The target is FMN-dependent NADPH-azoreductase from Bacilli.

Target sequence: MNIVLLSGSTVGSKTKIAMDYLKSDLEAMNEGHNIELLDLRDLELEFSEGKNYLDTTGDVYTLTTALMQADVIFIGFPIFQASIPGALKNVFDLLPVNAFRDKIVGIVTTAGSSKHYLIPEMHLKPILSYMKAHTMQTYVFIEERDFSNQQIVNDDIIFRLNDLAQSTMRTAKIQQQLIAEENDKYDF

Starting binder: RNYSPGDSIDDLADFLRQALFDGDVDDQEDAASELIARGPSGVQAARQAFRDMSSADIARRRAQ

In silico complex, binder last:
């Protein structure tokens, strides 16, 4: 399967650190998946101009093509202004409306306060559902106090990241089996 | 677990939707495996249950 990890912030390091833990958990499964991490800090993205993603170039083409080809997507993002980052919203604006159909999506969120725990539910999941994603019910919510010296220092968060990786991939394998079975019955 | 071998395809699909809603991966695997064993109609019902989760996720959030 093709797995994309999207680090959905243009500033700071904590989202990327969390996504690096998740990437390591996926690699440790040793199941032969193609695993790619894309960090918005490293990409130059213009605002959407309404183009089909196949007609774009540069980092927009790279990002959108990787997301369209993915079977599994993990989205990491910090809370900015009680919502998702504007740069992350622009990623969705660069994609077609059904971009996440038949894809399994896992969510990781970093925040300064537990008061923002429901932002992924209220601000991100509606977008993903509109775009036809199957989004994992449970997401990992990480507070700034869970980090120290560029590491996650809360063992419960480390466990939850591993559990997200494991449960998301188990759901994705079921979905791939169903897709394979349907394709064998194409002429029915 | 939360289904029986005598359950209809529609009942198994409802169990799968509930397992997807609850995040219960073991129940998802059990229900999906039984649906696949029921043949093409079971496979189609399981795929529709996965697609229903995007719509049901919105409805679940609105009900809170």
């Amino acid at each position: 399967m093709n797995i994309v990890l999207l680090s959905g912030s243009t500033v700071g390091s904590k989202t990327k650190i969390a996504m690096d833990y998740l990437k390591s958990d996926l690699e440790a499964m040793n199941e032969g998946h193609n695993i790619e991490l894309l960090d918005l800090r490293d990409l130059e993205l213009e605002f959407s101009e309404g183009k089909n993603y196949l007609d774009t170039t540069g980092d927009v083409y790279t990002l959108t093509t990787a997301l369209m080809q993915a079977d599994v997507i993990f989205i990491g993002f910090p809370i900015f202004q009680a919502s998702i980052p504007g740069a992350l919203k622009n990623v969705f604006d660069l994609l077609p409306v059904n971009a996440f159909r038949d894809k399994i999506v896992g969510i990781v969120t970093t925040a300064g306060s537990s008061k923002h725990y429901l932002i992924p539910e209220m601000h991100l999941k509606p977008i993903l559902s509109y775009m036809k994603a199957h989004t994992m019910q449970t997401y990992v919510f990480i507070e700034e106090r869970d980090f120290s010296n560029q590491q996650i220092v809360n063992d419960d968060i480390i466990f939850r990241l591993n559990d997200l990786a494991q449960s998301t991939m188990r759901t994705a394998k079921i979905q791939q089996q169903l897709i394979a079975e349907e394709n064998d019955k194409y002429d029915f | 677990r939360n289904y029986s071998p005598g359950d209809s395809i529609d009942d198994l699909a409802d169990f799968l939707r509930q397992a997807l809603f609850d995040g219960d991966v073991d129940d998802q695997e059990d229900a999906a495996s039984e649906l696949i064993a029921r043949g093409p109609s079971g496979v189609q019902a399981a795929r529709q249950a996965f697609r229903d989760m995007s719509s049901a996720d919105i409805a679940r959030r609105r009900a809170q």

All structures and outcomes here are computed predictions, with nothing measured at the bench.

The first mutant makes G23H and Q28N in the starting binder, our initial reference. Binder G23 sits in a loop grazing target Q137, and Q28 on helix 2 hydrogen-bonds to target T171. The pair ranks far worse, and the model finds no reliable placement for it. Asparagine may be too short to reach T171, or histidine may strain a loop that suits glycine.

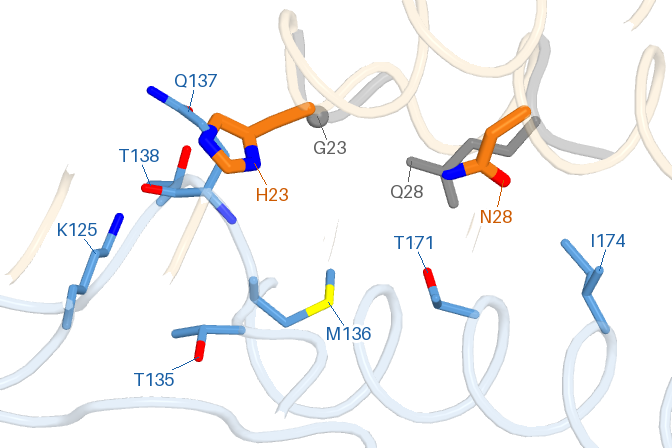
G23H and Q28N near target Q137 and T171, with old side chains in gray, new ones in orange and target residues in blue. These views use one predicted model apiece and draw its polar contacts as dashes; the description keeps to bonds found in a majority of the models.

V43K and S54R both fall on helix 3, where V43 rests against target E181 and E182 and S54 makes a backbone hydrogen bond to target S129. This mutant is predicted to impair binding severely, leaving no trustworthy complex to inspect. Lysine looks complementary to two glutamates, but it may pack less well than valine, or arginine may be too bulky at position 54.

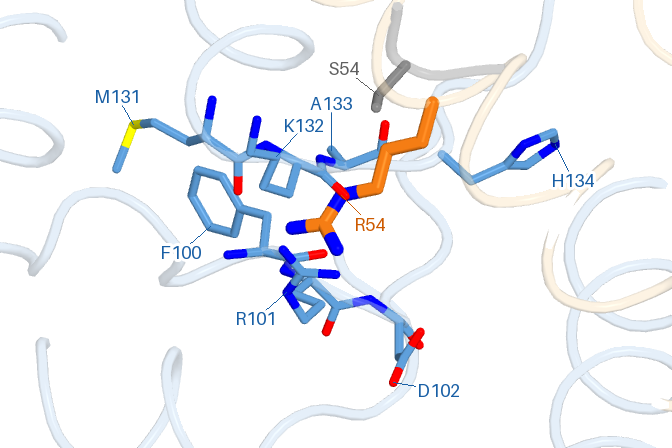
S54R with target R101, D102, K132 and H134.

Q28M and F50Y change the binder's hydrogen-bond partner for target T171 and a helix 3 ring nestled among target I104, T171, I174, Q175 and L178. By the model, the mutant is far less likely to bind, and its position is uncertain. Methionine lacks glutamine's amide, while tyrosine brings a hydroxyl into a largely nonpolar pocket, so either could be responsible.

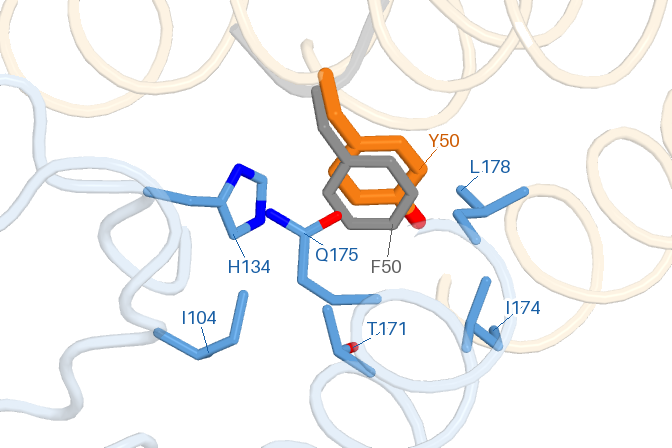
F50Y among target I104, T171, I174, Q175 and L178.

Next come L20M, S54L and S55T. Binder L20 on helix 1 leans on target H134, while S54 bonds to target S129 and S55 only brushes it. The result ranks far worse, with no dependable binding geometry. As with arginine, leucine may be too large for position 54, though neither was tried alone.

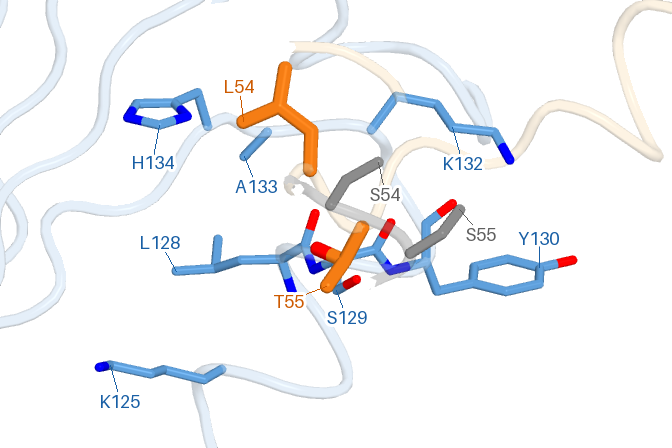
S54L and S55T beside target S129, K132 and H134.

Q44R and S55D add opposite charges to helix 3. Q44 has no lasting contact with the target, and S55 just reaches target S129. This mutant is predicted to improve binding and becomes the reference, so both edits carry forward. R44 still has no steady partner, D55 still only brushes S129, and binder F50 loses its contact with target I104. These contacts don't explain the gain.

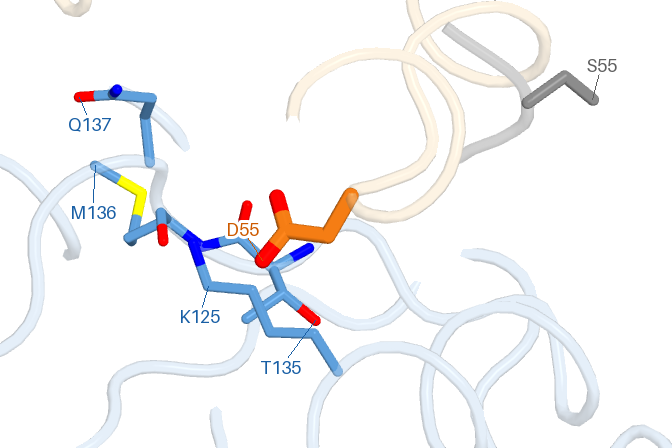
S55D with target K125, T135, M136 and Q137.

F21A and R51W remove one aromatic ring and add another. Binder F21 on helix 1 skims target Q137, and R51 on helix 3 lies near the similarly charged target R101. The mutant ranks far worse and cannot be placed with confidence. Any relief of charge repulsion is apparently outweighed, perhaps because tryptophan fits poorly beside a charged loop or because F21 supports the binder's own fold.

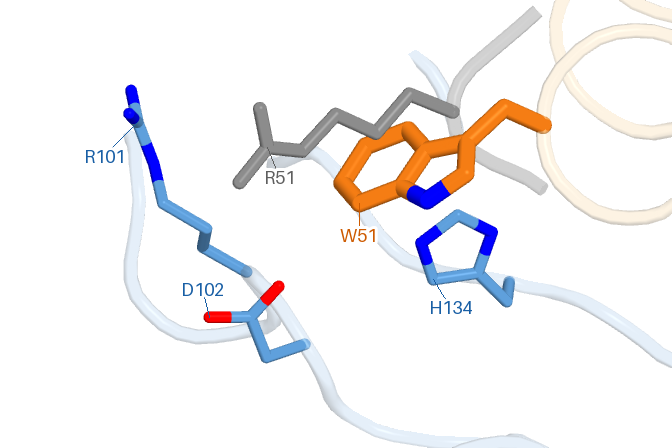
R51W beside target R101, D102 and H134.

R1K changes the binder's N-terminus and S33K changes helix 2, neither at a residue that steadily touches the target. The model finds this mutant more likely to bind, and both edits join the reference. Neither lysine makes a lasting contact. Elsewhere, binder F50 regains target I104, M53 settles against target H134, and R47 stops packing against target E182. The benefit may be indirect, and it can't be assigned to either edit.

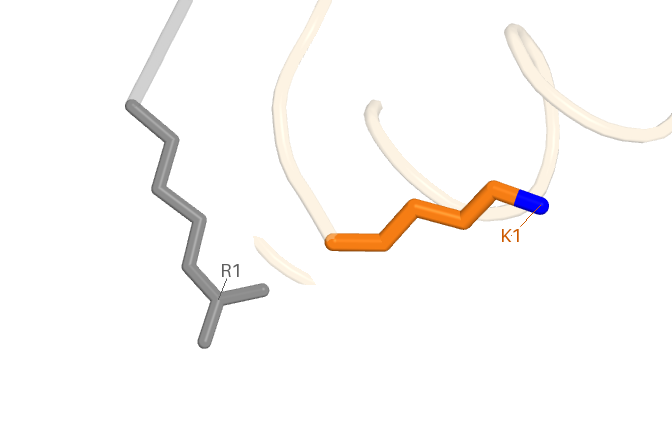
R1K, with no target residue near enough to be drawn.

V25A and I36N alter two nonpolar residues on helix 2. V25 lies against target S167 and R170, and I36 against target Q177, L178 and E181. Together they are predicted to impair binding greatly, and no convincing complex emerges. Shrinking one side chain and making the other polar probably loosens the packing along the target helix.

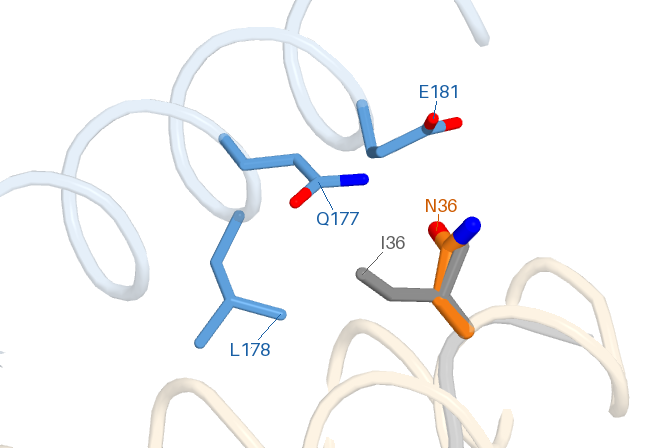
I36N facing target Q177, L178 and E181.

Q28S and R51Q revisit two polar positions. In the reference, Q28 bonds to target T171, and R51 forms a salt bridge with target D102 while staying near target R101. The mutant ranks far worse, and its placement is unresolved. Serine may fall short of T171, and glutamine cannot keep the salt bridge, which could matter more than the repulsion it removes.

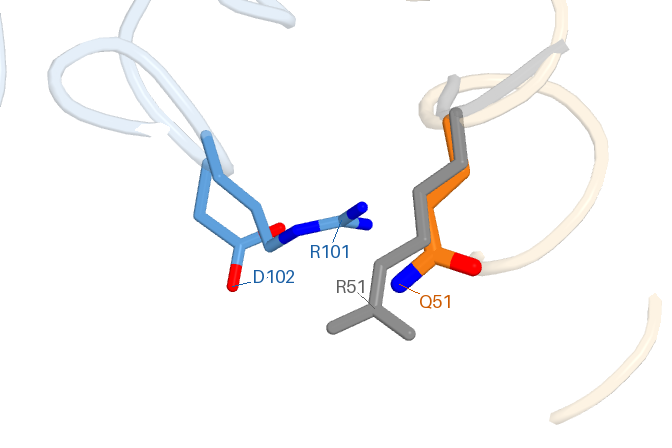
R51Q next to target R101 and D102.

Another mutant combines V25A, P40D and F50T. Binder V25 contacts target S167 and R170, P40 at the start of helix 3 meets target K185 through packing and a backbone hydrogen bond, and F50 occupies its pocket. The model rates it far less likely to bind and offers no reliable arrangement. Threonine probably leaves much of the pocket empty, although the other edits may contribute.

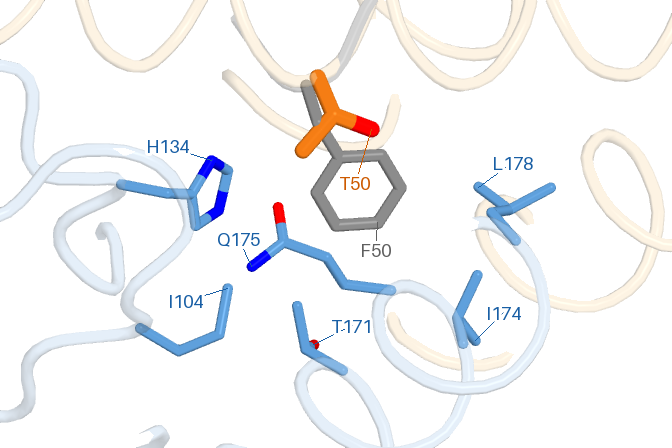
F50T among target I104, T171, I174, Q175 and L178.

R47F and F50S sit one turn apart on helix 3. R47 forms salt bridges with target D102 and E182 and lies across target L178 and I179, next to the pocket holding F50. This pair ranks far worse, without a credible bound structure. A ring at 47 seemingly cannot make up for losing both the charge there and the ring at 50.

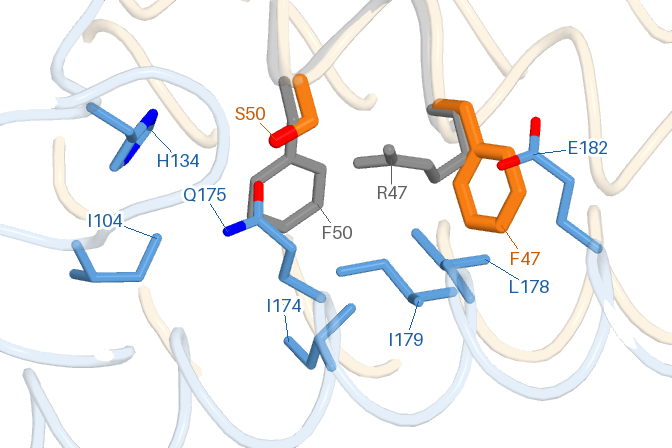
R47F and F50S with target I104, I174, L178, I179 and E182.

D22E, G39S and R47K come together. Binder D22 on helix 1 lightly touches target Q137, loop residue G39 grazes target K185, and R47 bridges target D102 and E182. The edits are predicted to impair binding sharply. E22 still skims Q137, and S39 brushes target E181. K47 keeps L178 and E182 but loses D102 and I179. Binder P40 and V43 also stop packing against K185, and V43 trades E182 for L178. Arginine's broad head may span two carboxylates as lysine cannot, though serine could also have disturbed the loop.

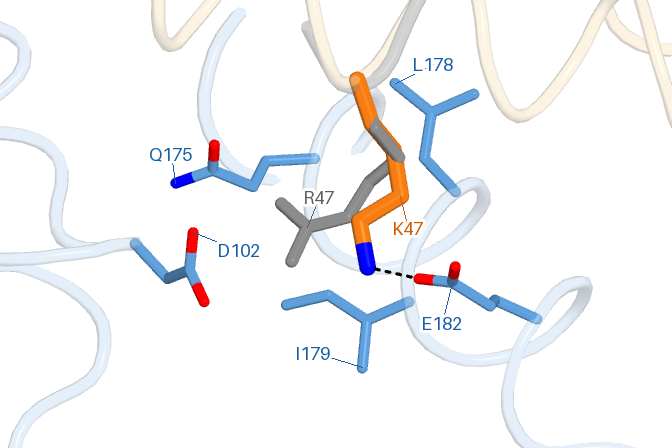
R47K with target D102, L178, I179 and E182.

In the mutant with D26S, F50Y and A56G, the old D26 on helix 2 pairs with target R170, F50 fills its pocket, and A56 on helix 3 has no regular partner. It ranks far worse. S26 holds R170 by a hydrogen bond in place of the salt bridge, and G56 just reaches target S129. Y50 bonds to the backbone of target T171 and keeps most pocket contacts, but not target I104. Both mutants with this tyrosine fare badly, suggesting its hydroxyl is costly to bury, though neither isolates it.

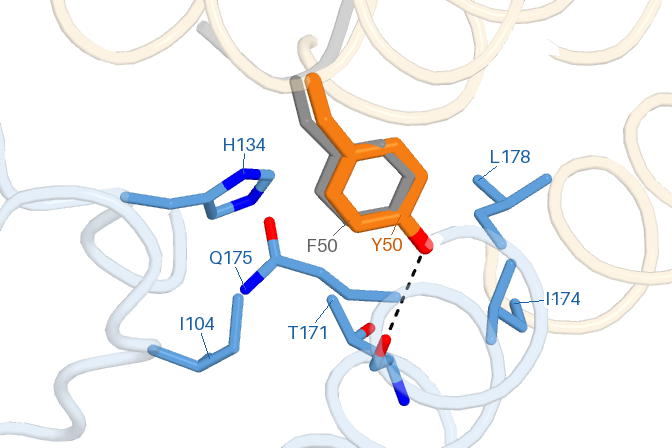
F50Y surrounded by target I104, H134, T171, I174 and L178.

L20R, E29I and G39E each change a charge. Binder L20 rests on target H134, E29 on helix 2 pairs with target R170 and lies against target I174, and G39 skims target K185. By the model, this mutant is much less likely to bind, with no settled orientation. Losing the salt bridge is a plausible cause, as is putting a charge where leucine packed.

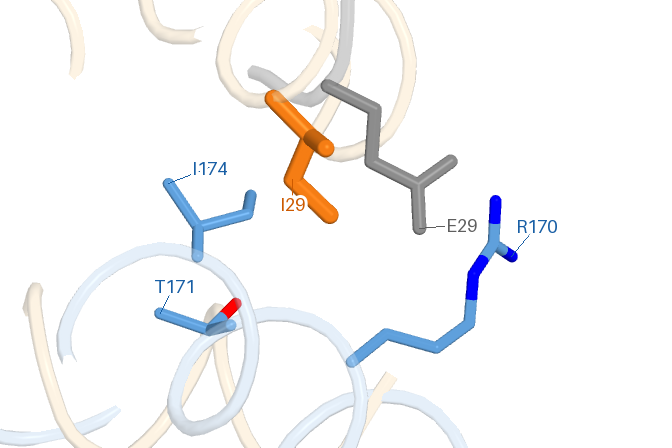
E29I beside target R170, T171 and I174.

D22G, D26E and A46K touch all three helices. D22 grazes target Q137, D26 pairs with target R170, and A46 on helix 3 sits against target L178. The mutant ranks far worse, and the model cannot place it reliably. Lysine may crowd L178, although a longer acid at 26 or a helix-loosening glycine at 22 could also hurt.

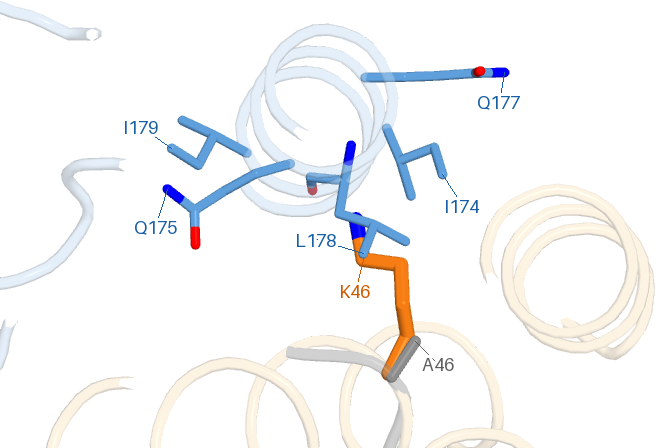
A46K near target I174, Q177 and L178.

V25I, A46G and I58V each add or remove one carbon. Binder V25 contacts target S167 and R170, A46 contacts target L178, and I58 on helix 3 has no steady partner in the reference. This mutant is predicted to improve binding, and all three edits are kept. I25 retains valine's partners, G46 only brushes L178, and V58 rests on target S129. Binder I36 loses target Q177, and V43 loses target K185. Fuller packing at 25 or a better fit at 58 may outweigh those losses, but the edits can't be separated.

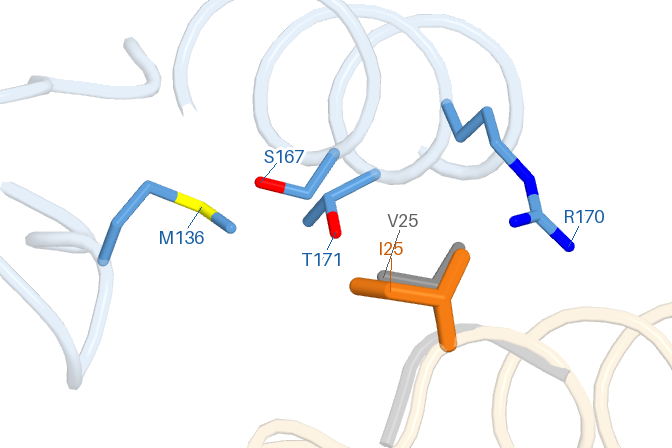
V25I with target M136, S167, R170 and T171.

That mutant is the best design overall. It carries R1K, V25I, S33K, Q44R, A46G, S55D and I58V, ranks far better than the start, and has a confidently predicted interface.

Final binder: KNYSPGDSIDDLADFLRQALFDGDIDDQEDAAKELIARGPSGVRAGRQAFRDMSDADVARRRAQ

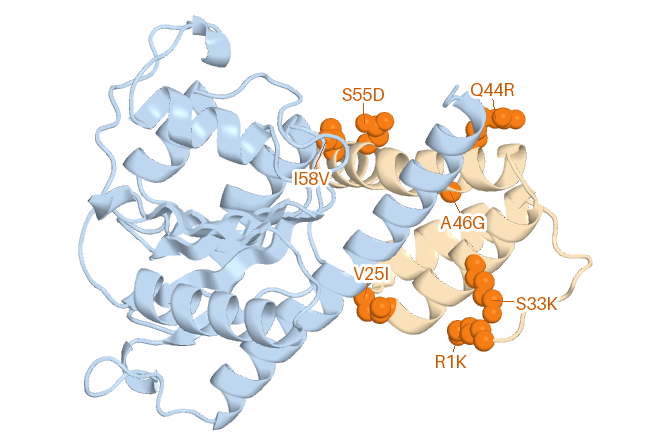
The whole final complex, with the target in pale blue, the binder in pale orange and side chains that differ from the start as orange spheres.

For this target, the predictions favor nonpolar packing along the helix spanning target S167 to K185. On the binder, that means phenylalanine at 50 reaching target I104, isoleucine or valine at 25, isoleucine at 36, proline at 40 and valine at 43. Binder L20 and M53 cover target H134.

Around that core, they favor acids at binder 26 and 29 for target R170, glutamine at 28 for target T171, and arginines at 47 and 51 for target D102, with R47 also reaching target E182. In the final model, binder S54, D57 and V58 gather around target S129, while D55 pairs with target K132 and R61 with target E121.

The predictions argue against shrinking F50 or giving it a hydroxyl, adding bulk at 46 or 54, and disturbing Q28 or the salt bridges, even with similar residues. Every mutant carried several edits, so these preferences for single positions remain inferences.